# Mutating a minibinder against a VapC toxin

The target, a bacterial VapC family toxin from a type II toxin-antitoxin system: MVPLVLDASAAINIVLRSDRAGWLSSKLESSATVSVPDLFCPEVANTLWKYVRSGLLSREDALERYETAVRLADHFFSTEELTVEALAEGIQHSHAIYDLTYAVLARRTGSSVLTADRSFARLLEKMNVPVLLAP

The starting minibinder, 85 residues long: MSEEELEEIEEDYEEFIELFEAALKKYIKNGNMSYESAAKALKTIFDDFKEDLTYSSADELAAKYVKEIYEYYLKRLKELREKKQ

The two are predicted to dock like this:
Amino acid sequence: MVPLVLDASAAINIVLRSDRAGWLSSKLESSATVSVPDLFCPEVANTLWKYVRSGLLSREDALERYETAVRLADHFFSTEELTVEALAEGIQHSHAIYDLTYAVLARRTGSSVLTADRSFARLLEKMNVPVLLAP
Amino acid sequence: MSEEELEEIEEDYEEFIELFEAALKKYIKNGNMSYESAAKALKTIFDDFKEDLTYSSADELAAKYVKEIYEYYLKRLKELREKKQ
């Protein structure tokens, strides 16, 4: 069983029950532990808020799905403690610091990253961080 | 915009593409969303996407692609409306 770092895109696909939700859920079920940086929480909330703003979810549904997404993770790590290393990597790779926070956590915990974001998966490959990308 | 160019952009901006696709799915599948509501959803997604780029990236090329993605999805919505009629 492999430890995972859960990306916000994967969590969103799971809680919205997208076509890729089943594949993503099966990877979580077969994993050892699931870790996230605490930045995960506002990222998920922000995406669900966009669904509410667009009329695609009710406020009540978004709150319920947020709680479900948070429960997918076993361990929350301080983003503050990851930021110095993420900044150093961001300068080197010219990539968003938010994504690098997940990558840094994955390296520190020996984890693969579970994601639905193809662009982020390409960054992880460049960084030699194992990735599980939704099809 | 060509289909190949859109596919490259879709890979780079998947969160916003998923929101656009969700709006079209809701318009098609349930019949509970009027054309006007779906068009408003697409516009809201577009405005949010532009705002995100302004704060996280000052890339003029990305801003051009965001507009082209919106126009593409608005065109798809119009085509779907025609199929429903």
């Amino acid at each position: 069983m492999v430890p995972l770092v859960l990306d916000a895109s994967a969590a969103i696909n799971i809680v919205l029950r997208s076509d890729r939700a089943g594949w993503l859920s099966s990877k979580l079920e077969s994993s050892a532990t699931v870790s996230v940086p605490d930045l995960f929480c506002p990222e998920v909330a922000n995406t669900l808020w966009k669904y509410v703003r667009s009329g695609l979810l009710s406020r009540e549904d978004a709150l319920e799905r947020y709680e479900t997404a948070v429960r997918l993770a076993d361990h929350f790590f301080s983003t503050e403690e990851l930021t110095v290393e993420a900044l150093a990597e961001g300068i080197q790779h010219s990539h968003a610091i938010y994504d690098l926070t997940y990558a840094v956590l994955a390296r520190r915990t020996g984890s693969s990253v579970l994601t639905a974001d193809r662009s982020f998966a390409r960054l992880l490959e460049k960084m030699n961080v194992p990735v599980l990308l939704a099809p | 915009m060509s289909e190949e160019e859109l596919e490259e952009i879709e890979e780079d901006y998947e969160e916003f593409i998923e929101l656009f696709e969700a709006a079209l799915k809701k318009y098609i599948k349930n019949g509970n969303m009027s054309y006007e509501s779906a068009a408003k959803a697409l516009k809201t997604i577009f405005d949010d996407f532009k705002e995100d780029l302004t704060y996280s990236s000052a890339d003029e090329l990305a801003a051009k692609y965001v507009k082209e993605i919106y126009e593409y999805y608005l065109k798809r919505l119009k085509e779907l409306r025609e199929k429903k009629q």

The target site is rich in positive charge. Its R20, K50, R53, R118 and R122 pair with acidic side chains on the binder's first two helices, while its Y51, S54 and L56 offer a surface for nonpolar packing.

All structures and binding effects here are computed, not measured, and may be mistaken. Each trial mutates the incumbent, the best binder so far.

## Trial 1: D12→R/L19→E

Does D12→R/L19→E leave binding better or worse than the incumbent's?

Prediction: Far worse. In helix 1, binder D12 pairs with target R122, and L19 rests against target K50 and Y51. The variant has no reliable placement, plausibly because it reverses one charge and puts another in a nonpolar contact.

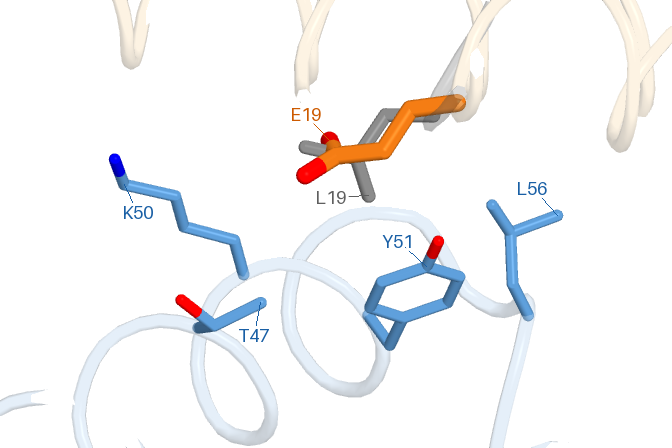
L19→E overlaid on the earlier pose near target K50 and Y51, with the old side chain gray, the new orange and target residues blue. These views use one predicted model apiece and draw its polar contacts as dashes; the description keeps to bonds found in a majority of the models.

## Trial 2: D12→S/E15→K

Is D12→S/E15→K favourable for binding?

Prediction: No, unfavourable. Binder D12 forms a salt bridge with target R122, while E15 bridges to target K50 and hydrogen-bonds to target T47. Neither replacement holds a lasting contact, suggesting that at least one acid matters.

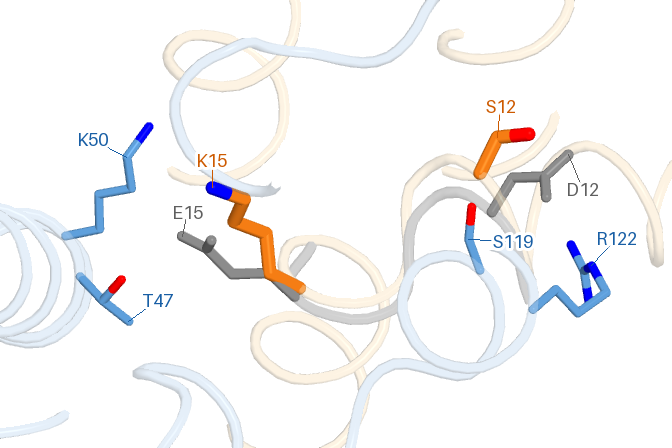
E15→K and D12→S with target T47, K50, S119 and R122.

## Trial 3: F16→K/D48→Y

Can I order F16→K/D48→Y without losing binding?

Prediction: No, binding likely drops sharply. Binder F16 lies against target K50, and D48 in helix 2 pairs with target R53. The new arrangement is uncertain, but lysine may repel K50, and tyrosine cannot keep the salt bridge.

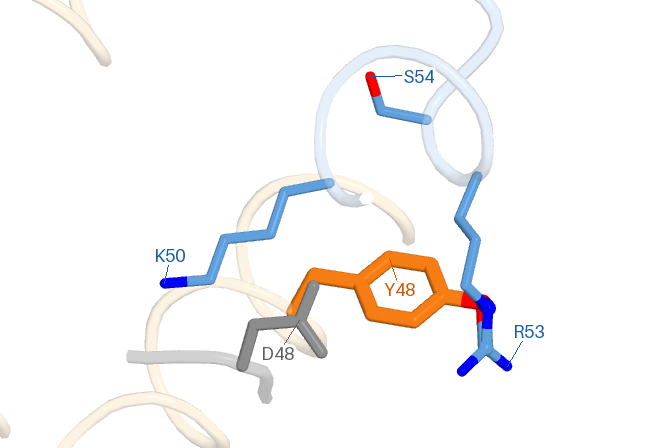
D48→Y with target K50, R53 and S54.

## Trial 4: E15→I/A23→K

What is the expected effect of E15→I/A23→K?

Prediction: Greatly diminished binding. Isoleucine cannot make binder E15's polar bonds to target T47 and K50, and lysine adds bulk and charge where A23 meets target L56. Either could explain why no dependable complex emerges.

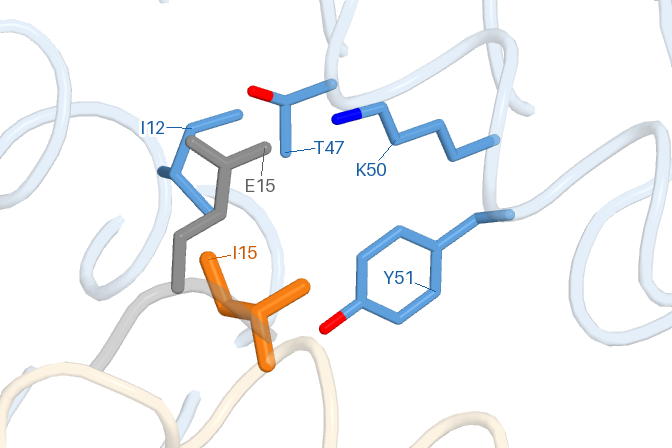
E15→I with target T47, K50 and Y51.

## Trial 5: K26→R/A41→L

Could K26→R/A41→L weaken the interaction?

Prediction: Yes, likely by a lot. Binder K26 touches target L56 and hydrogen-bonds to the neighbouring G55 backbone, while binder A41 sits against target S54. Leucine may crowd that spot, though the variant's position is unresolved.

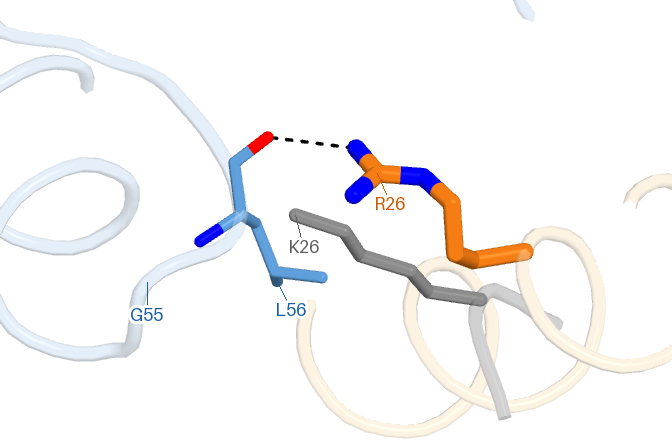
K26→R with target G55 and L56.

## Trial 6: E18→Q/A22→R

Is binding better or worse with E18→Q/A22→R?

Prediction: Worse. Binder E18 bonds with target N13 and R20, and A22 grazes target Y51 and L56. The new contacts are uncertain, but losing an acid while adding an arginine may suit this positive site poorly.

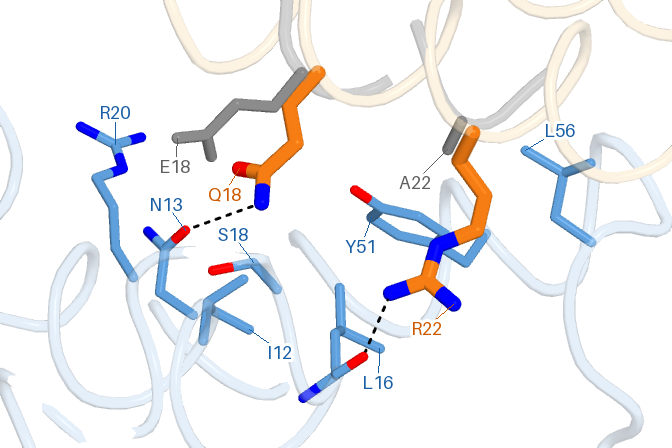
E18→Q/A22→R with target N13, R20, Y51 and L56.

## Trial 7: E11→D/F20→Y

Would E11→D/F20→Y be a favourable change?

Prediction: Yes, favourable, and both mutations enter the incumbent. Binder D11 keeps the salt bridges to target R118 and R122 and now nestles against both, rather than R118 alone. Binder position 20 has no stable contact either way. The shorter acid may fit better, but neither mutation is tested alone.

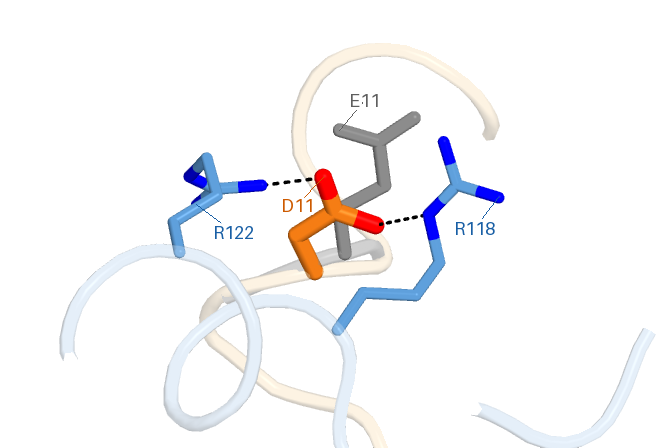
E11→D with target R118 and R122.

## Trial 8: E8→N/E18→R

Can I make E8→N/E18→R without sacrificing binding?

Prediction: No, binding likely falls steeply. Binder position 8 stays off the interface. At position 18, a salt bridge with target R20 gives way to adjacent positive charges, and binder E14 loses its hydrogen bond to the target R118 backbone. Both losses may contribute.

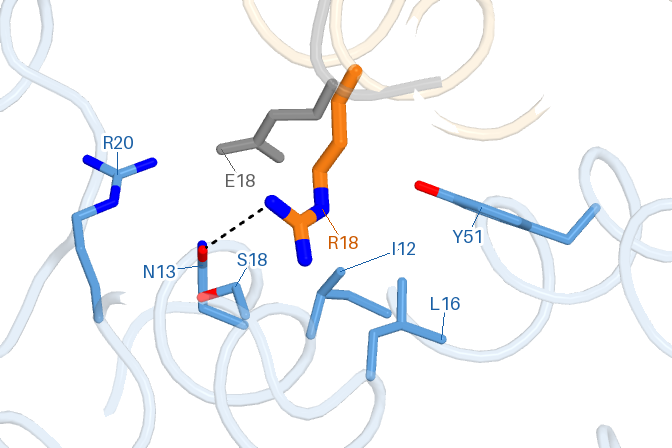
E18→R with target N13, R20 and Y51.

## Trial 9: E18→R/A23→V

How is E18→R/A23→V expected to affect binding?

Prediction: It should diminish greatly. Binder V23 preserves the contact with target L56, and R18 hydrogen-bonds to target Y51 but faces target R20's like charge. Binder D11 and E14 also loosen their hold on target R122 and R118 respectively, so the damage may extend along the helix.

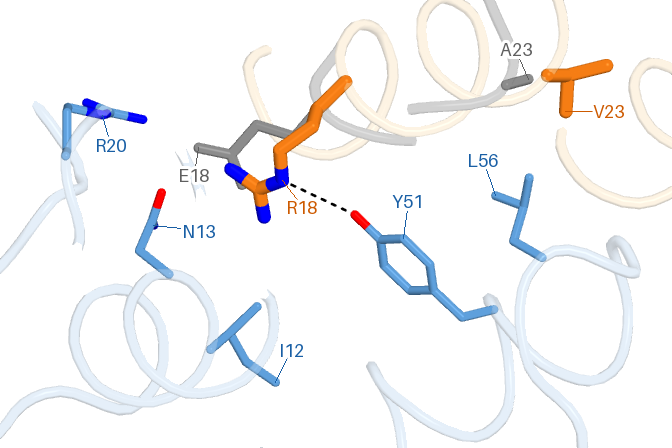
E18→R/A23→V with target R20, Y51 and L56.

## Trial 10: D11→Q/E14→Y

Might D11→Q/E14→Y weaken binding?

Prediction: Yes, it likely does. Binder Q11 trades the salt bridges with target R118 and R122 for a hydrogen bond to target D99. Binder Y14 removes a like-charge pairing with target D117 but loses contact with R118. The arginine contacts seem worth more than these gains.

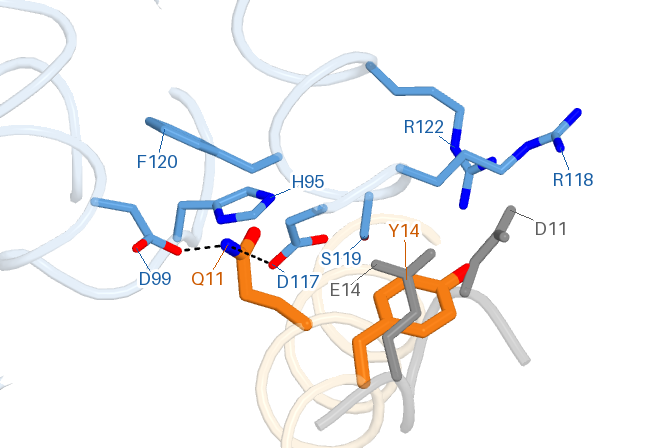
E14→Y and D11→Q with target D99, D117, R118 and R122.

## Trial 11: E18→I/D48→Q

Does E18→I/D48→Q bind better or worse than the incumbent?

Prediction: Much worse. The salt bridges to target R20 and R53 both disappear. Binder I18 only brushes the surface, while Q48 hydrogen-bonds to target R53, S54 and the K50 backbone. These neutral contacts apparently fail to compensate.

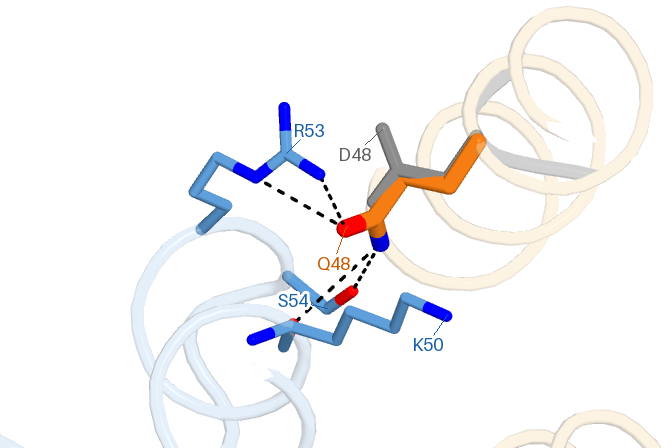
D48→Q with target K50, R53 and S54.

## Trial 12: D11→L/D48→N

Does D11→L/D48→N favour binding?

Prediction: No, it is strongly unfavourable. Binder D11 pairs with target R118 and R122, and D48 with target R53. With both neutralised, the model finds no convincing fit, suggesting that these charges help position the binder.

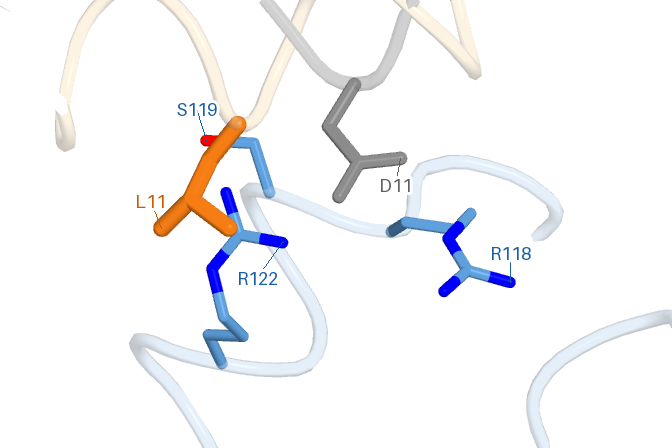
D11→L overlaid on the earlier pose, with target R118, S119 and R122.

## Trial 13: M33→I/D52→E

Can I order M33→I/D52→E without worrying about binding?

Prediction: Yes, binding should improve, and this becomes the incumbent. Binder loop residue 33 skims target L56 before and after, and E52 retains the salt bridge to target K50. Binder K26 loses its bond to the target G55 backbone. These contacts do not explain the gain.

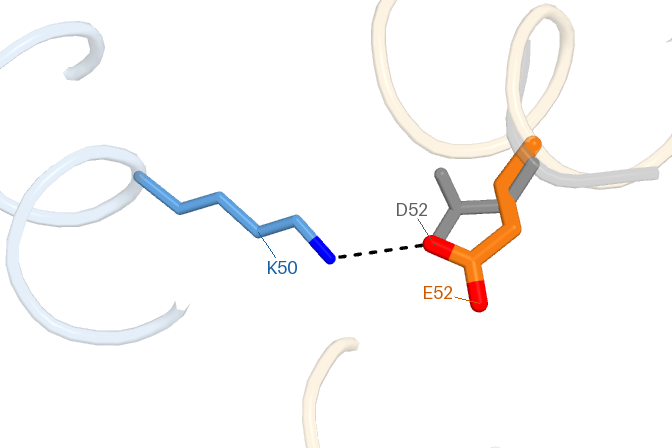
D52→E with target K50.

## Trial 14: F46→K/T54→S

What effect should F46→K/T54→S have?

Prediction: Binding should diminish sharply. Neither original residue in the binder's helix 2 holds a target contact, yet the variant cannot be placed reliably. Contacts offer no explanation; replacing phenylalanine with a charge might disturb the binder's own fold.

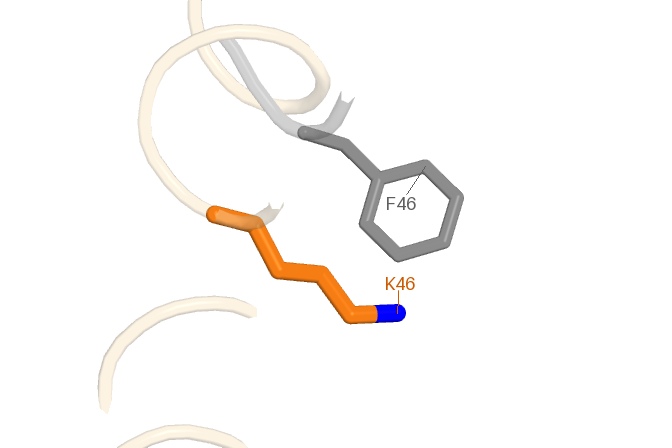
F46→K, with no target residue close enough to draw.

## Trial 15: A41→K/T44→S

Could A41→K/T44→S loosen the interaction?

Prediction: Yes, probably severely. Binder A41 and T44 sit against target S54, with T44 also meeting target R53. No clear binding arrangement remains. Lysine may be too large here, as leucine may have been, and serine lacks threonine's methyl group for packing.

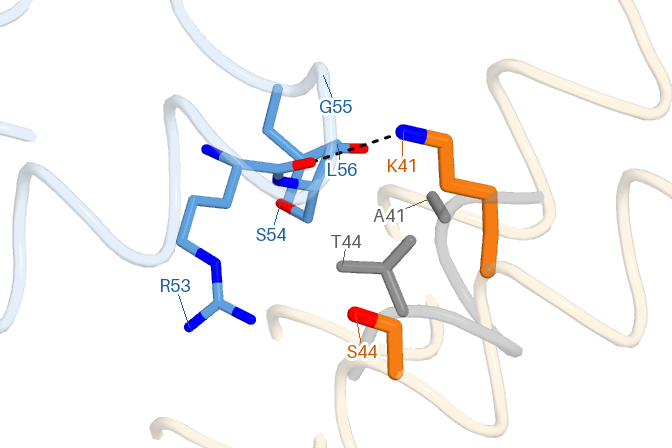
A41→K/T44→S with target R53, S54 and L56.

## Trial 16: E7→R/E8→N

With E7→R/E8→N, does the binder hold the target better or worse than the incumbent does?

Prediction: Worse. Neither binder glutamate has a persistent target contact, nor does R7, while N8 gains a hydrogen bond to target R122. Direct contacts leave the loss unexplained, though a less negative binder may be less attracted to this site.

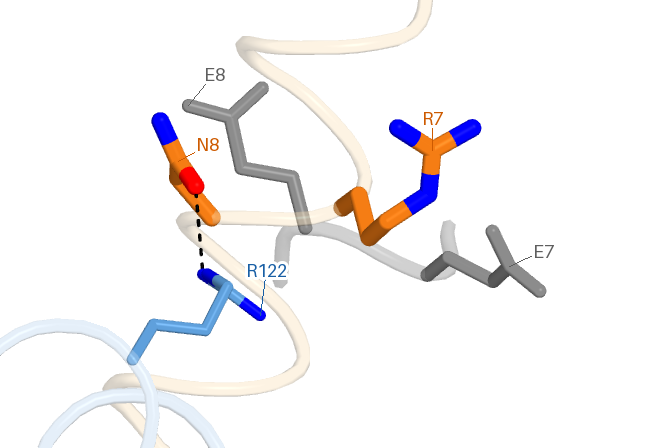
E8→N and E7→R with target R122.

## Trial 17: E15→D/E18→R

Is E15→D/E18→R a favourable change?

Prediction: About neutral, so the incumbent stays. Binder D15 keeps the hydrogen bond to target T47 but loses the bridge to target K50. Binder R18 gives up the bridge to target R20 and hydrogen-bonds to target N13, while E14 no longer sits near target D117's like charge. These shifts may offset one another, so the cost of R18 seems to depend on context.

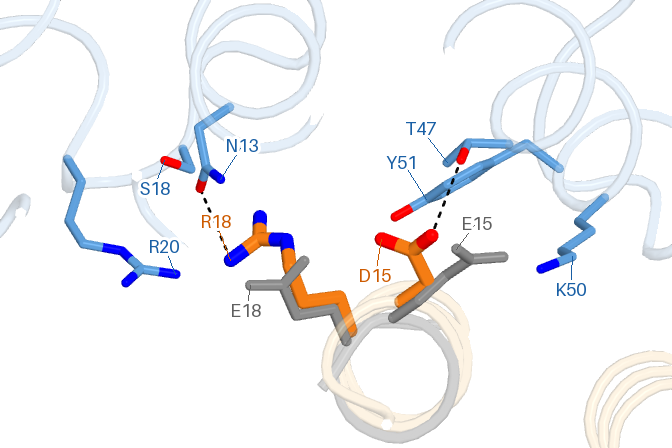
E18→R and E15→D with target N13, R20, T47 and K50.

## Trial 18: F16→I/K26→S

Can I introduce F16→I/K26→S and keep binding?

Prediction: No, a large drop is likely. Binder I16 loses phenylalanine's contact with target K50, and S26 scarcely reaches target L56, where lysine both packed and bonded to the backbone. Binder E15 also loses packing. New contacts from helix 2 apparently cannot make up for a looser helix 1.

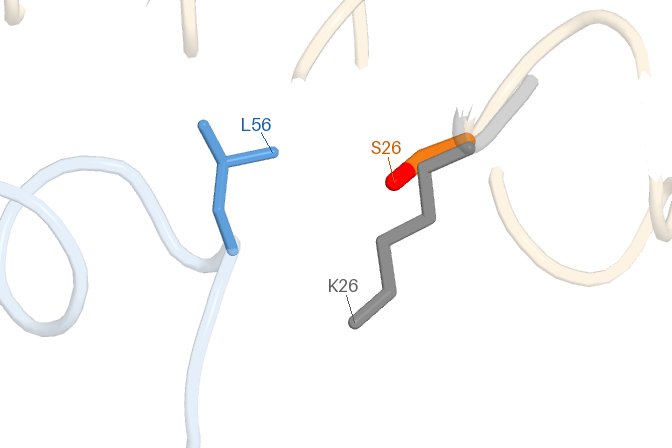
K26→S with target L56.

## The final design

The best design comes from trial 13, carries E11→D/F20→Y/M33→I/D52→E, and is predicted to bind far better than the start.

Its sequence: MSEEELEEIEDDYEEFIELYEAALKKYIKNGNISYESAAKALKTIFDDFKEELTYSSADELAAKYVKEIYEYYLKRLKELREKKQ

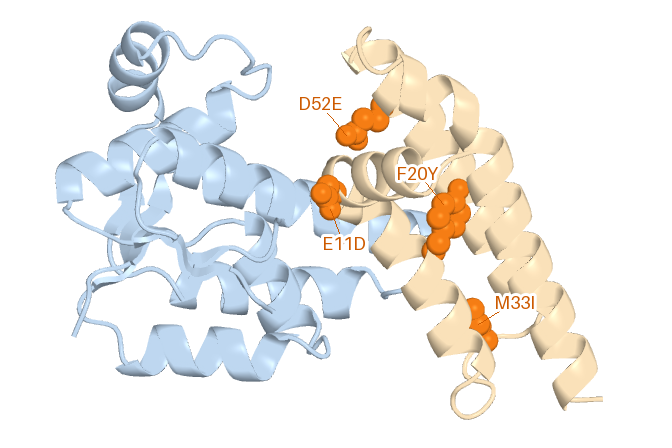
The final complex, with the target pale blue, the binder pale orange and side chains that differ from the start as orange spheres.

## What this target wants

The predictions favour acids facing the target's positive residues: binder D11 at target R118 and R122, E15 and E52 at target K50, D48 at target R53 and, in most contexts, E18 at target R20. Both improvements include an acid that changes length but keeps its charge.

Around those charges, they favour keeping large hydrophobic side chains at binder 16 and 19 against target K50 and Y51, small ones at 23 and 41 against target L56 and S54, threonine at 44 and lysine at 26.

They argue against removing negative charge, crowding the alanines, or charging hydrophobic positions, even binder F46 away from the interface. Because every trial pairs its mutations, each single-position preference remains an inference.